# Substitutions in a minibinder against a DUF2442 protein

The target is a DUF2442 domain-containing protein from Butyribacter.

Target sequence: MFYHVKTVTPKDNFILSVLFTDGVKTEYDIKPLFDKWEVFNDLKTIPGLYQQVKVDAGGFGISWNDNIDLASEELRLNGVICTDNNILKITAAKVVGNYILLLTFSSGEKRIFDATQLTGPAYEPLKDINIFENFKLSHGVITWMDEEIDCAPEYMYKNSYEYTELNISKQKV

Starting binder: QKGRAKPVELNGVIVIRGPSDMDDKNFAKIAAVVALNDLGFDSATAKKLDDDTYEFTLTDEDGETATFEATRKKAQ

Structure prediction before any mutation:
Amino acid sequence: MFYHVKTVTPKDNFILSVLFTDGVKTEYDIKPLFDKWEVFNDLKTIPGLYQQVKVDAGGFGISWNDNIDLASEELRLNGVICTDNNILKITAAKVVGNYILLLTFSSGEKRIFDATQLTGPAYEPLKDINIFENFKLSHGVITWMDEEIDCAPEYMYKNSYEYTELNISKQKV
Amino acid sequence: QKGRAKPVELNGVIVIRGPSDMDDKNFAKIAAVVALNDLGFDSATAKKLDDDTYEFTLTDEDGETATFEATRKKAQ
Repeated sequence: MFYHVKTVTPKDNFILSVLFTDGVKTEYDIKPLFDKWEVFNDLKTIPGLYQQVKVDAGGFGISWNDNIDLASEELRLNGVICTDNNILKITAAKVVGNYILLLTFSSGEKRIFDATQLTGPAYEPLKDINIFENFKLSHGVITWMDEEIDCAPEYMYKNSYEYTELNISKQKV
Repeated sequence: QKGRAKPVELNGVIVIRGPSDMDDKNFAKIAAVVALNDLGFDSATAKKLDDDTYEFTLTDEDGETATFEATRKKAQ
């Protein structure tokens, strides 16, 4: 389990707002689960139950009761990532190695993208490191060669290295 | 009475997960990239602690050092 829930907020229309400890926020729609898992219908029929959702110990999931829960992975991977305008964009980019970009997303998250995974005829020019390094950030999208080549921010997000820094207080003798 | 202590200075931990499982070479590369480019250090040396963990000694432009552990997690 890599994702940890920090907070969960039950919103109207059975939409959960989920904040993770790495600062990412998703919105998760529970309504499809009503047809998939009979027990989830209790959230509709038992007054107050939906609003009583709590974060599980360690942030590994959320629970309404002993019978109804969702894993942190489900909330992260199948939720919609929230930004100020609900569209995932790249806000900053830096070349940090041969074919490697450090990306900052509109969600606030930083991720490492290895562009060697971009294969196929459309990406062939990127084999020239000088073309790769001469990228432009255009309206939240990484482009090359005057926008002849681009890569969707959602693709780069899903196919990047995620990292979390945890600071530890300095010990003193 | 200004004694200089030599504490264990673990200044941070970096947890890394790739879009697929990382081999040792790729893990070390990505951990170094994070340390040098996001954490703002000029150089790094690494020591393997176990199969999934490296200890990095990071040095800034003034010669000050910091110690980080980098841990590899399996992809989902």

All structures and effects on binding here are computed predictions, not measurements.

## Design 1

Q: Would changing binder Pro19 to Arg and Lys73 to Phe be considered affinity-maturing?

A: No, predicted affinity erodes sharply. Pro19, in a loop, rests against target Asn159, Ser160 and Tyr161, while Lys73, in strand 5, has no lasting contact. The variant cannot be placed reliably. Flexible arginine may fit poorly where a rigid ring sat, though Phe73 could also contribute. The starting binder remains the parent.

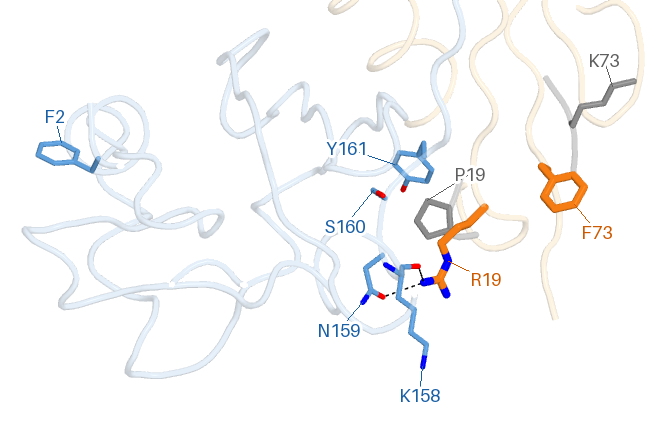
Pro19 to Arg and Lys73 to Phe, shown with target Asn159, Ser160 and Tyr161, with old side chains gray, new ones orange and target residues blue. Throughout, dashed lines are the polar contacts of just the one model drawn; only those that persist from model to model count as bonds in the text.

## Design 2

Q: Evaluate the effect of Asn37 to Tyr and Phe68 to Val on the binder's affinity.

A: Predicted affinity increases. In helix 1, tyrosine keeps asparagine's contact with target Val96, and its ring may cover that nonpolar side chain better. In strand 5, valine gives up phenylalanine's contact with target Glu165. Binder Ile30 and Val33 gain packing on target Ile112, although binder Leu10 and Val13 leave target Ile168 and binder Asp38 nears the like-charged target Glu165. Neither substitution can be credited alone, and both enter the new parent.

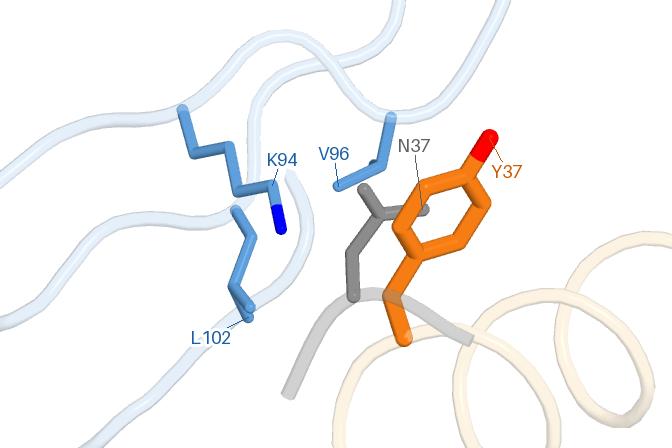
Asn37 to Tyr, with target Lys94, Val96 and Leu102.

## Design 3

Q: Is the effect of Leu10 to Glu and Val34 to Ile on affinity positive, negative, or null?

A: Strongly negative in the prediction. The parent's loop residue Leu10 touches target Ser169, and Val34 in helix 1 lies against target Tyr163. No dependable complex emerges, so it is unclear whether either contact survives. The parent is kept.

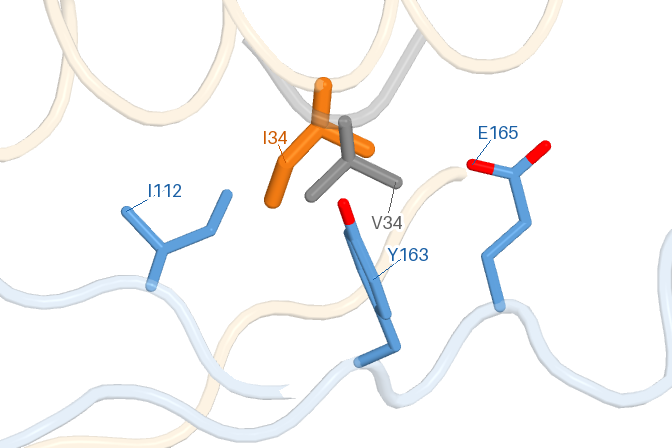
Val34 to Ile, with target Ile112, Tyr163 and Glu165.

## Design 4

Q: Would Arg17 to Tyr with Tyr37 to Trp mature affinity?

A: No, modelled affinity falls steeply. Arg17, in strand 2, forms both backbone hydrogen bonding and a salt bridge with target Glu162. Tyrosine cannot supply the charge, and tryptophan may be too bulky beside target Val96. The binding mode becomes uncertain, and both substitutions are dropped.

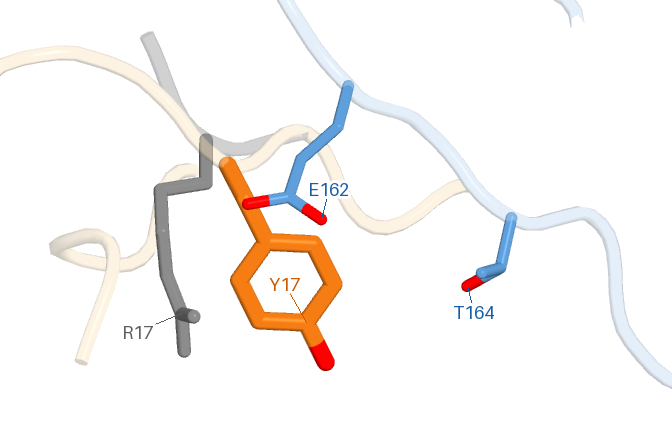
Arg17 to Tyr laid onto the parent's pose, with target Glu162 and Thr164.

## Design 5

Q: How do Glu9 to Leu and Leu10 to Asp affect affinity?

A: Affinity is predicted to increase. Glu9 in strand 1 has no stable contact, whereas Leu9 packs against target Ile168, a suitably nonpolar partner. Asp10 trades leucine's contact with target Ser169 for a backbone hydrogen bond to target Asn167. Binder Val8 gains backbone pairing with target Ser169, while binder Leu39 leaves target Glu165. Together the substitutions appear to improve strand pairing, and this design becomes the parent.

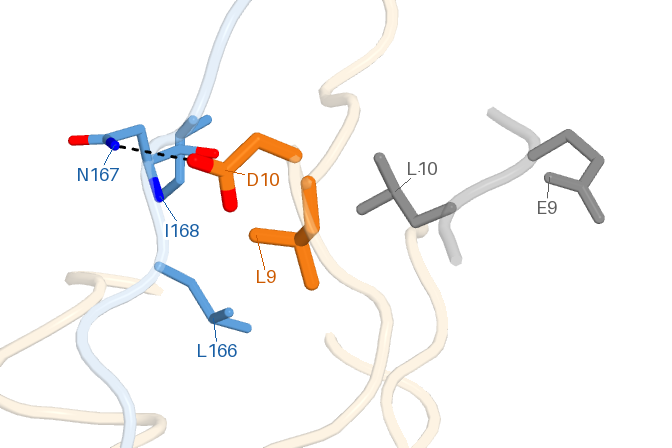
Leu10 to Asp and Glu9 to Leu, with the old binder laid onto the new pose beside target Leu166, Asn167 and Ile168.

## Design 6

Q: Is the effect of Lys29 to Glu and Asp38 to Glu positive, negative, or null?

A: Negative, by a large predicted margin. Both sit in helix 1. Glu29 loses lysine's salt bridge to target Asp114 and its packing on target Ile100. Glu38 still hydrogen-bonds to target Tyr163, but loses the salt bridge to target Lys110 and lies near the negative target Glu165. Binder Leu9 and Asp10 also lose their contacts. Disrupted charge pairing plausibly outweighs some new packing elsewhere, and the parent stays.

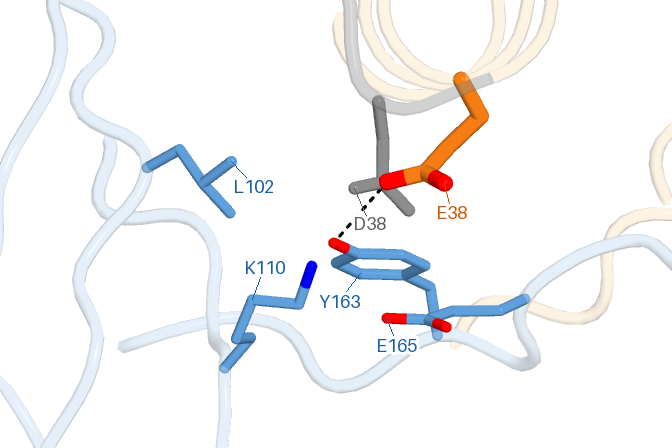
Asp38 to Glu, with target Lys110, Tyr163 and Glu165.

## Design 7

Q: Do Ile14 to Met and Arg17 to Tyr count as affinity-maturing?

A: No, computed affinity erodes severely. In strand 2, Ile14 only grazes target Tyr163 and Thr164, while Arg17 pairs with target Glu162. As in design 4, Tyr17 accompanies an unresolved binding mode, which suggests that the salt bridge matters. Neither change is kept.

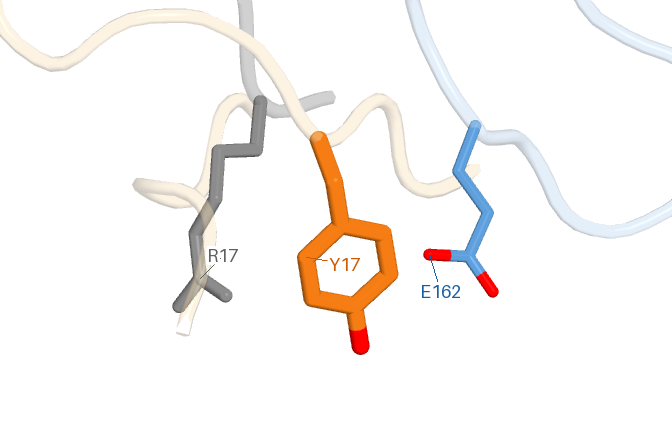
Arg17 to Tyr, with target Glu162.

## Design 8

Q: Evaluate the effect of Pro7 to Gln and Pro19 to Lys on affinity.

A: Expected affinity decreases greatly. Pro7 in strand 1 brushes target Ile168, Ser169 and Lys170, and Pro19 sits against target Asn159 to Tyr161. Removing both prolines may loosen the backbone that presents these contacts. No convincing complex is found, and the parent stands.

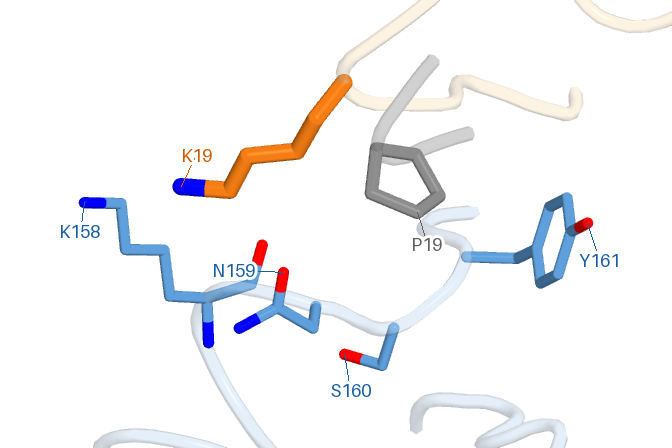
Pro19 to Lys laid onto the parent's pose, with target Asn159, Ser160 and Tyr161.

## Design 9

Q: Are Pro19 to Glu and Leu39 to Glu positive, negative, or null for affinity?

A: Strongly negative, as modelled. Leu39 in helix 1 packs on target Ile168, an unpromising neighbor for a carboxylate. Variants with either charge at binder position 19 now lack a reliable pose, hinting that proline's shape is what counts. The parent is unchanged.

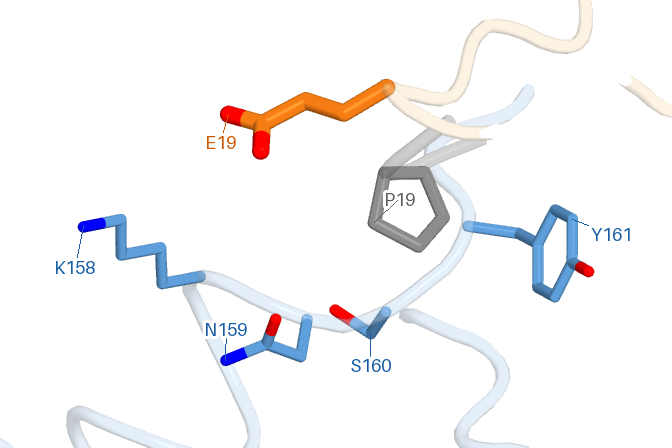
Pro19 to Glu laid onto the parent's pose, with target Asn159, Ser160 and Tyr161.

## Design 10

Q: Would Ile14 to Met with Gly18 to Val be an affinity-maturing change?

A: No, it erodes predicted affinity. Both positions go from glancing contact to real packing, Met14 on target Tyr163 and Leu166, and the loop's Val18 on target Tyr161. Despite further gains, binder Pro19 leaves target Asn159, binder Asn26 loses its hydrogen bond to target Tyr161, and binder Lys29 leaves target Ile100. The added bulk may displace these neighbors. The parent is retained.

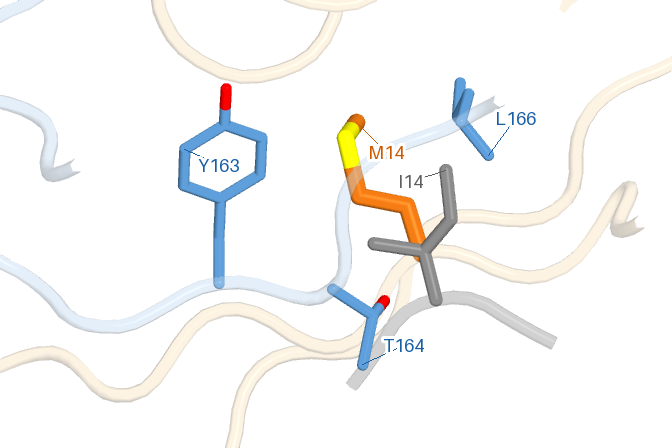
Ile14 to Met, with target Tyr163, Thr164 and Leu166.

## Design 11

Q: What do Val15 to Ile and Val34 to Ile do to affinity?

A: They have no discernible predicted effect. Ile15 in strand 2 keeps its backbone bond to target Thr164 and reaches target Leu166. Ile34 keeps target Tyr163 and adds target Ile112, but binder Ile30 and Val33 lose that same residue, so packing seems merely redistributed. Tolerance of Ile34 here casts suspicion on Glu10 in design 3, though the parents differ. The parent stays.

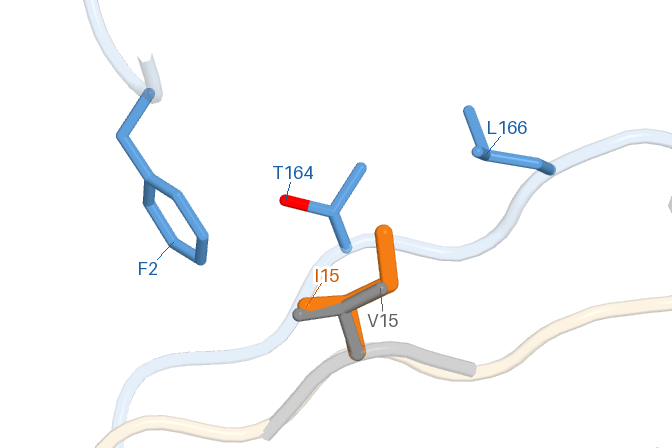
Val15 to Ile, with the old binder laid onto the new pose beside target Thr164 and Leu166.

## Design 12

Q: Is the effect of Lys6 to Met and Leu39 to Ala positive, negative, or null?

A: Negative in the prediction. Met6 in strand 1 loses the backbone bond to target Gln171, and Ala39 touches target Leu166 instead of Ile168. Binder Val8 and Asp10 lose their backbone bonds too, while binder Phe41 and Asp60 meet target Lys170. The smaller alanine may let the target's tail slip out of strand pairing, though Met6 could share responsibility. Both are discarded.

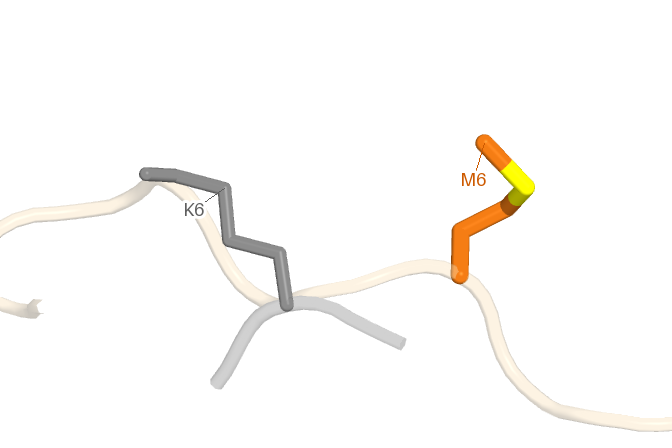
Lys6 to Met, with the old binder laid onto the new pose and no target residue close enough to draw.

## Design 13

Q: Would Arg4 to Lys and Arg17 to Pro mature affinity?

A: No, modelled affinity drops sharply. Arg4, in a loop, hardly reaches target Val173, and lysine preserves its charge. Pro17 is the likelier cause, since it lacks both the charge and the backbone NH available for pairing with target Glu162. The complex is left uncertain, and the parent remains.

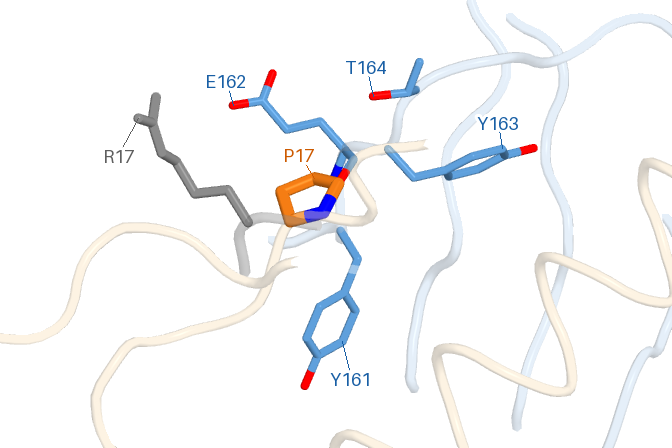
Arg17 to Pro laid onto the parent's pose, with target Tyr161, Glu162 and Tyr163.

## Design 14

Q: Evaluate the effect of Pro7 to Ala and Met22 to Val on affinity.

A: Predicted affinity decreases greatly. Pro7 has only light contact, but Met22, in a loop, lies against target Tyr161. A short, branched valine may not reach that ring, and alanine may relax strand 1. Without a trustworthy pose, both ideas are tentative. The parent is kept.

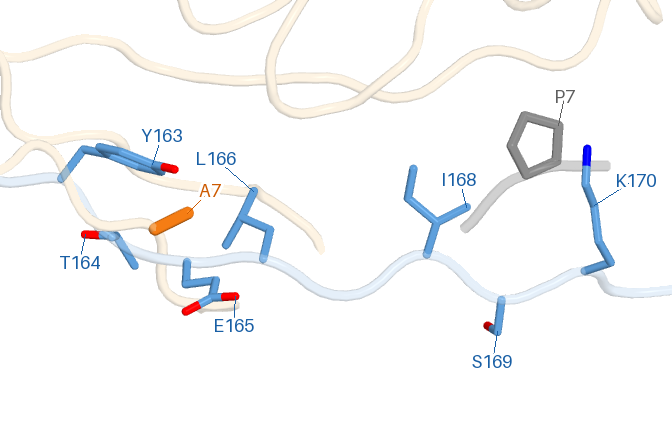
Pro7 to Ala laid onto the parent's pose, with target Ile168, Ser169 and Lys170.

## Design 15

Q: Are Val15 to Leu and Ile16 to Thr positive, negative, or null for affinity?

A: Strongly negative, as computed. Val15 pairs with target Thr164 through its backbone, and Ile16 skims target Tyr161 to Tyr163. Leucine favors strands less than valine or the tolerated isoleucine, and threonine removes nonpolar bulk. Either may unsettle strand 2, but no firm pose is available to tell. Neither is carried forward.

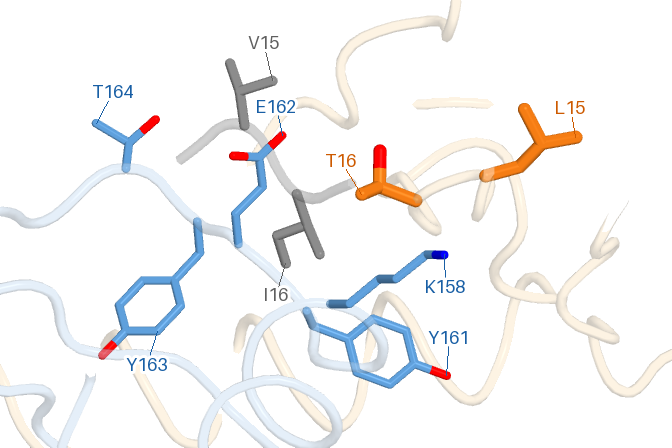
Val15 to Leu and Ile16 to Thr laid onto the parent's pose, with target Tyr161, Glu162, Tyr163 and Thr164.

## Design 16

Q: Would Lys29 to Val with Leu39 to Phe be considered affinity-maturing?

A: No, expected affinity erodes severely. Val29, like Glu29 earlier, cannot form a salt bridge with target Asp114. Phenylalanine may also crowd the spot where Leu39 meets target Ile168. The binder's placement becomes doubtful, and the parent stands.

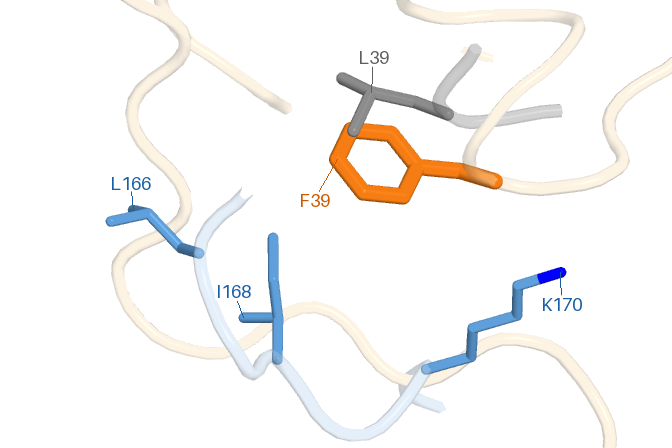
Leu39 to Phe, with target Leu166, Ile168 and Lys170.

## Design 17

Q: How do Val8 to Ser and Pro19 to Ile affect affinity?

A: Predicted affinity decreases steeply. Val8 pairs with target Ser169 and packs on target Gln171, and serine offers less bulk and strand preference. Even a nonpolar replacement for Pro19 comes with no credible pose, again suggesting a need for its ring, although it is never changed alone. The parent stays.

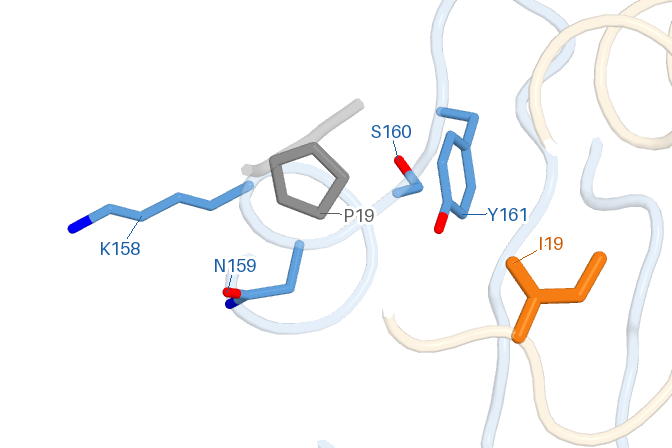
Pro19 to Ile laid onto the parent's pose, with target Asn159, Ser160 and Tyr161.

## What the predictions favor

Design 5 is the best overall, with a confidently modelled interface and far better predicted binding than the start. It carries Glu9 to Leu, Leu10 to Asp, Asn37 to Tyr and Phe68 to Val.

Final binder: QKGRAKPVLDNGVIVIRGPSDMDDKNFAKIAAVVALYDLGFDSATAKKLDDDTYEFTLTDEDGETATVEATRKKAQ

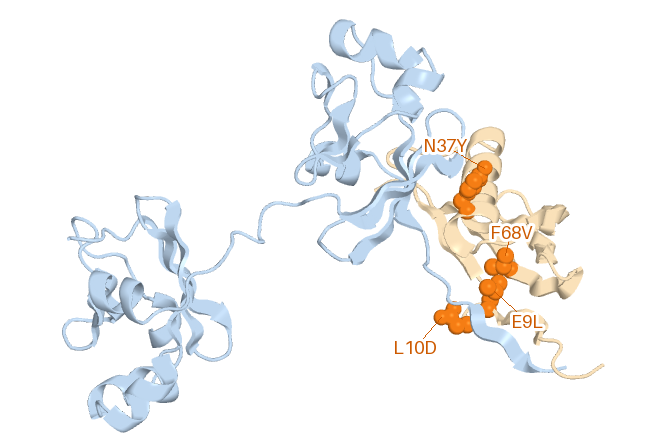
The final complex, with the target pale blue, the binder pale orange and side chains that differ from the start as orange spheres.

The predictions favor backbone pairing along the target's tail, with binder Lys6, Val8, Asp10, Val15 and Arg17 meeting target Gln171, Ser169, Asn167, Thr164 and Glu162, respectively. Branched, strand-forming side chains suit binder positions 8 and 15, and leucines at 9 and 39 suit target Ile168.

Around target Tyr161, they favor rigid Pro19, long nonpolar Met22 and hydrogen-bonding Asn26 on the binder. Helix 1 supplies nonpolar Ile30, Val33 and Val34 and aromatic Tyr37 for the surface formed by target Val96, Ile112, Tyr161 and Tyr163. Charges are best matched, binder Arg17 with target Glu162, binder Lys29 with target Asp114, and binder Asp38 with target Lys110.

The predictions disfavor breaking those salt bridges, replacing the prolines at 7 and 19, adding bulk at 14 and 18 together, or changing the size or charge of Leu39. Since every substitution comes with a partner, these preferences for single positions remain inferences.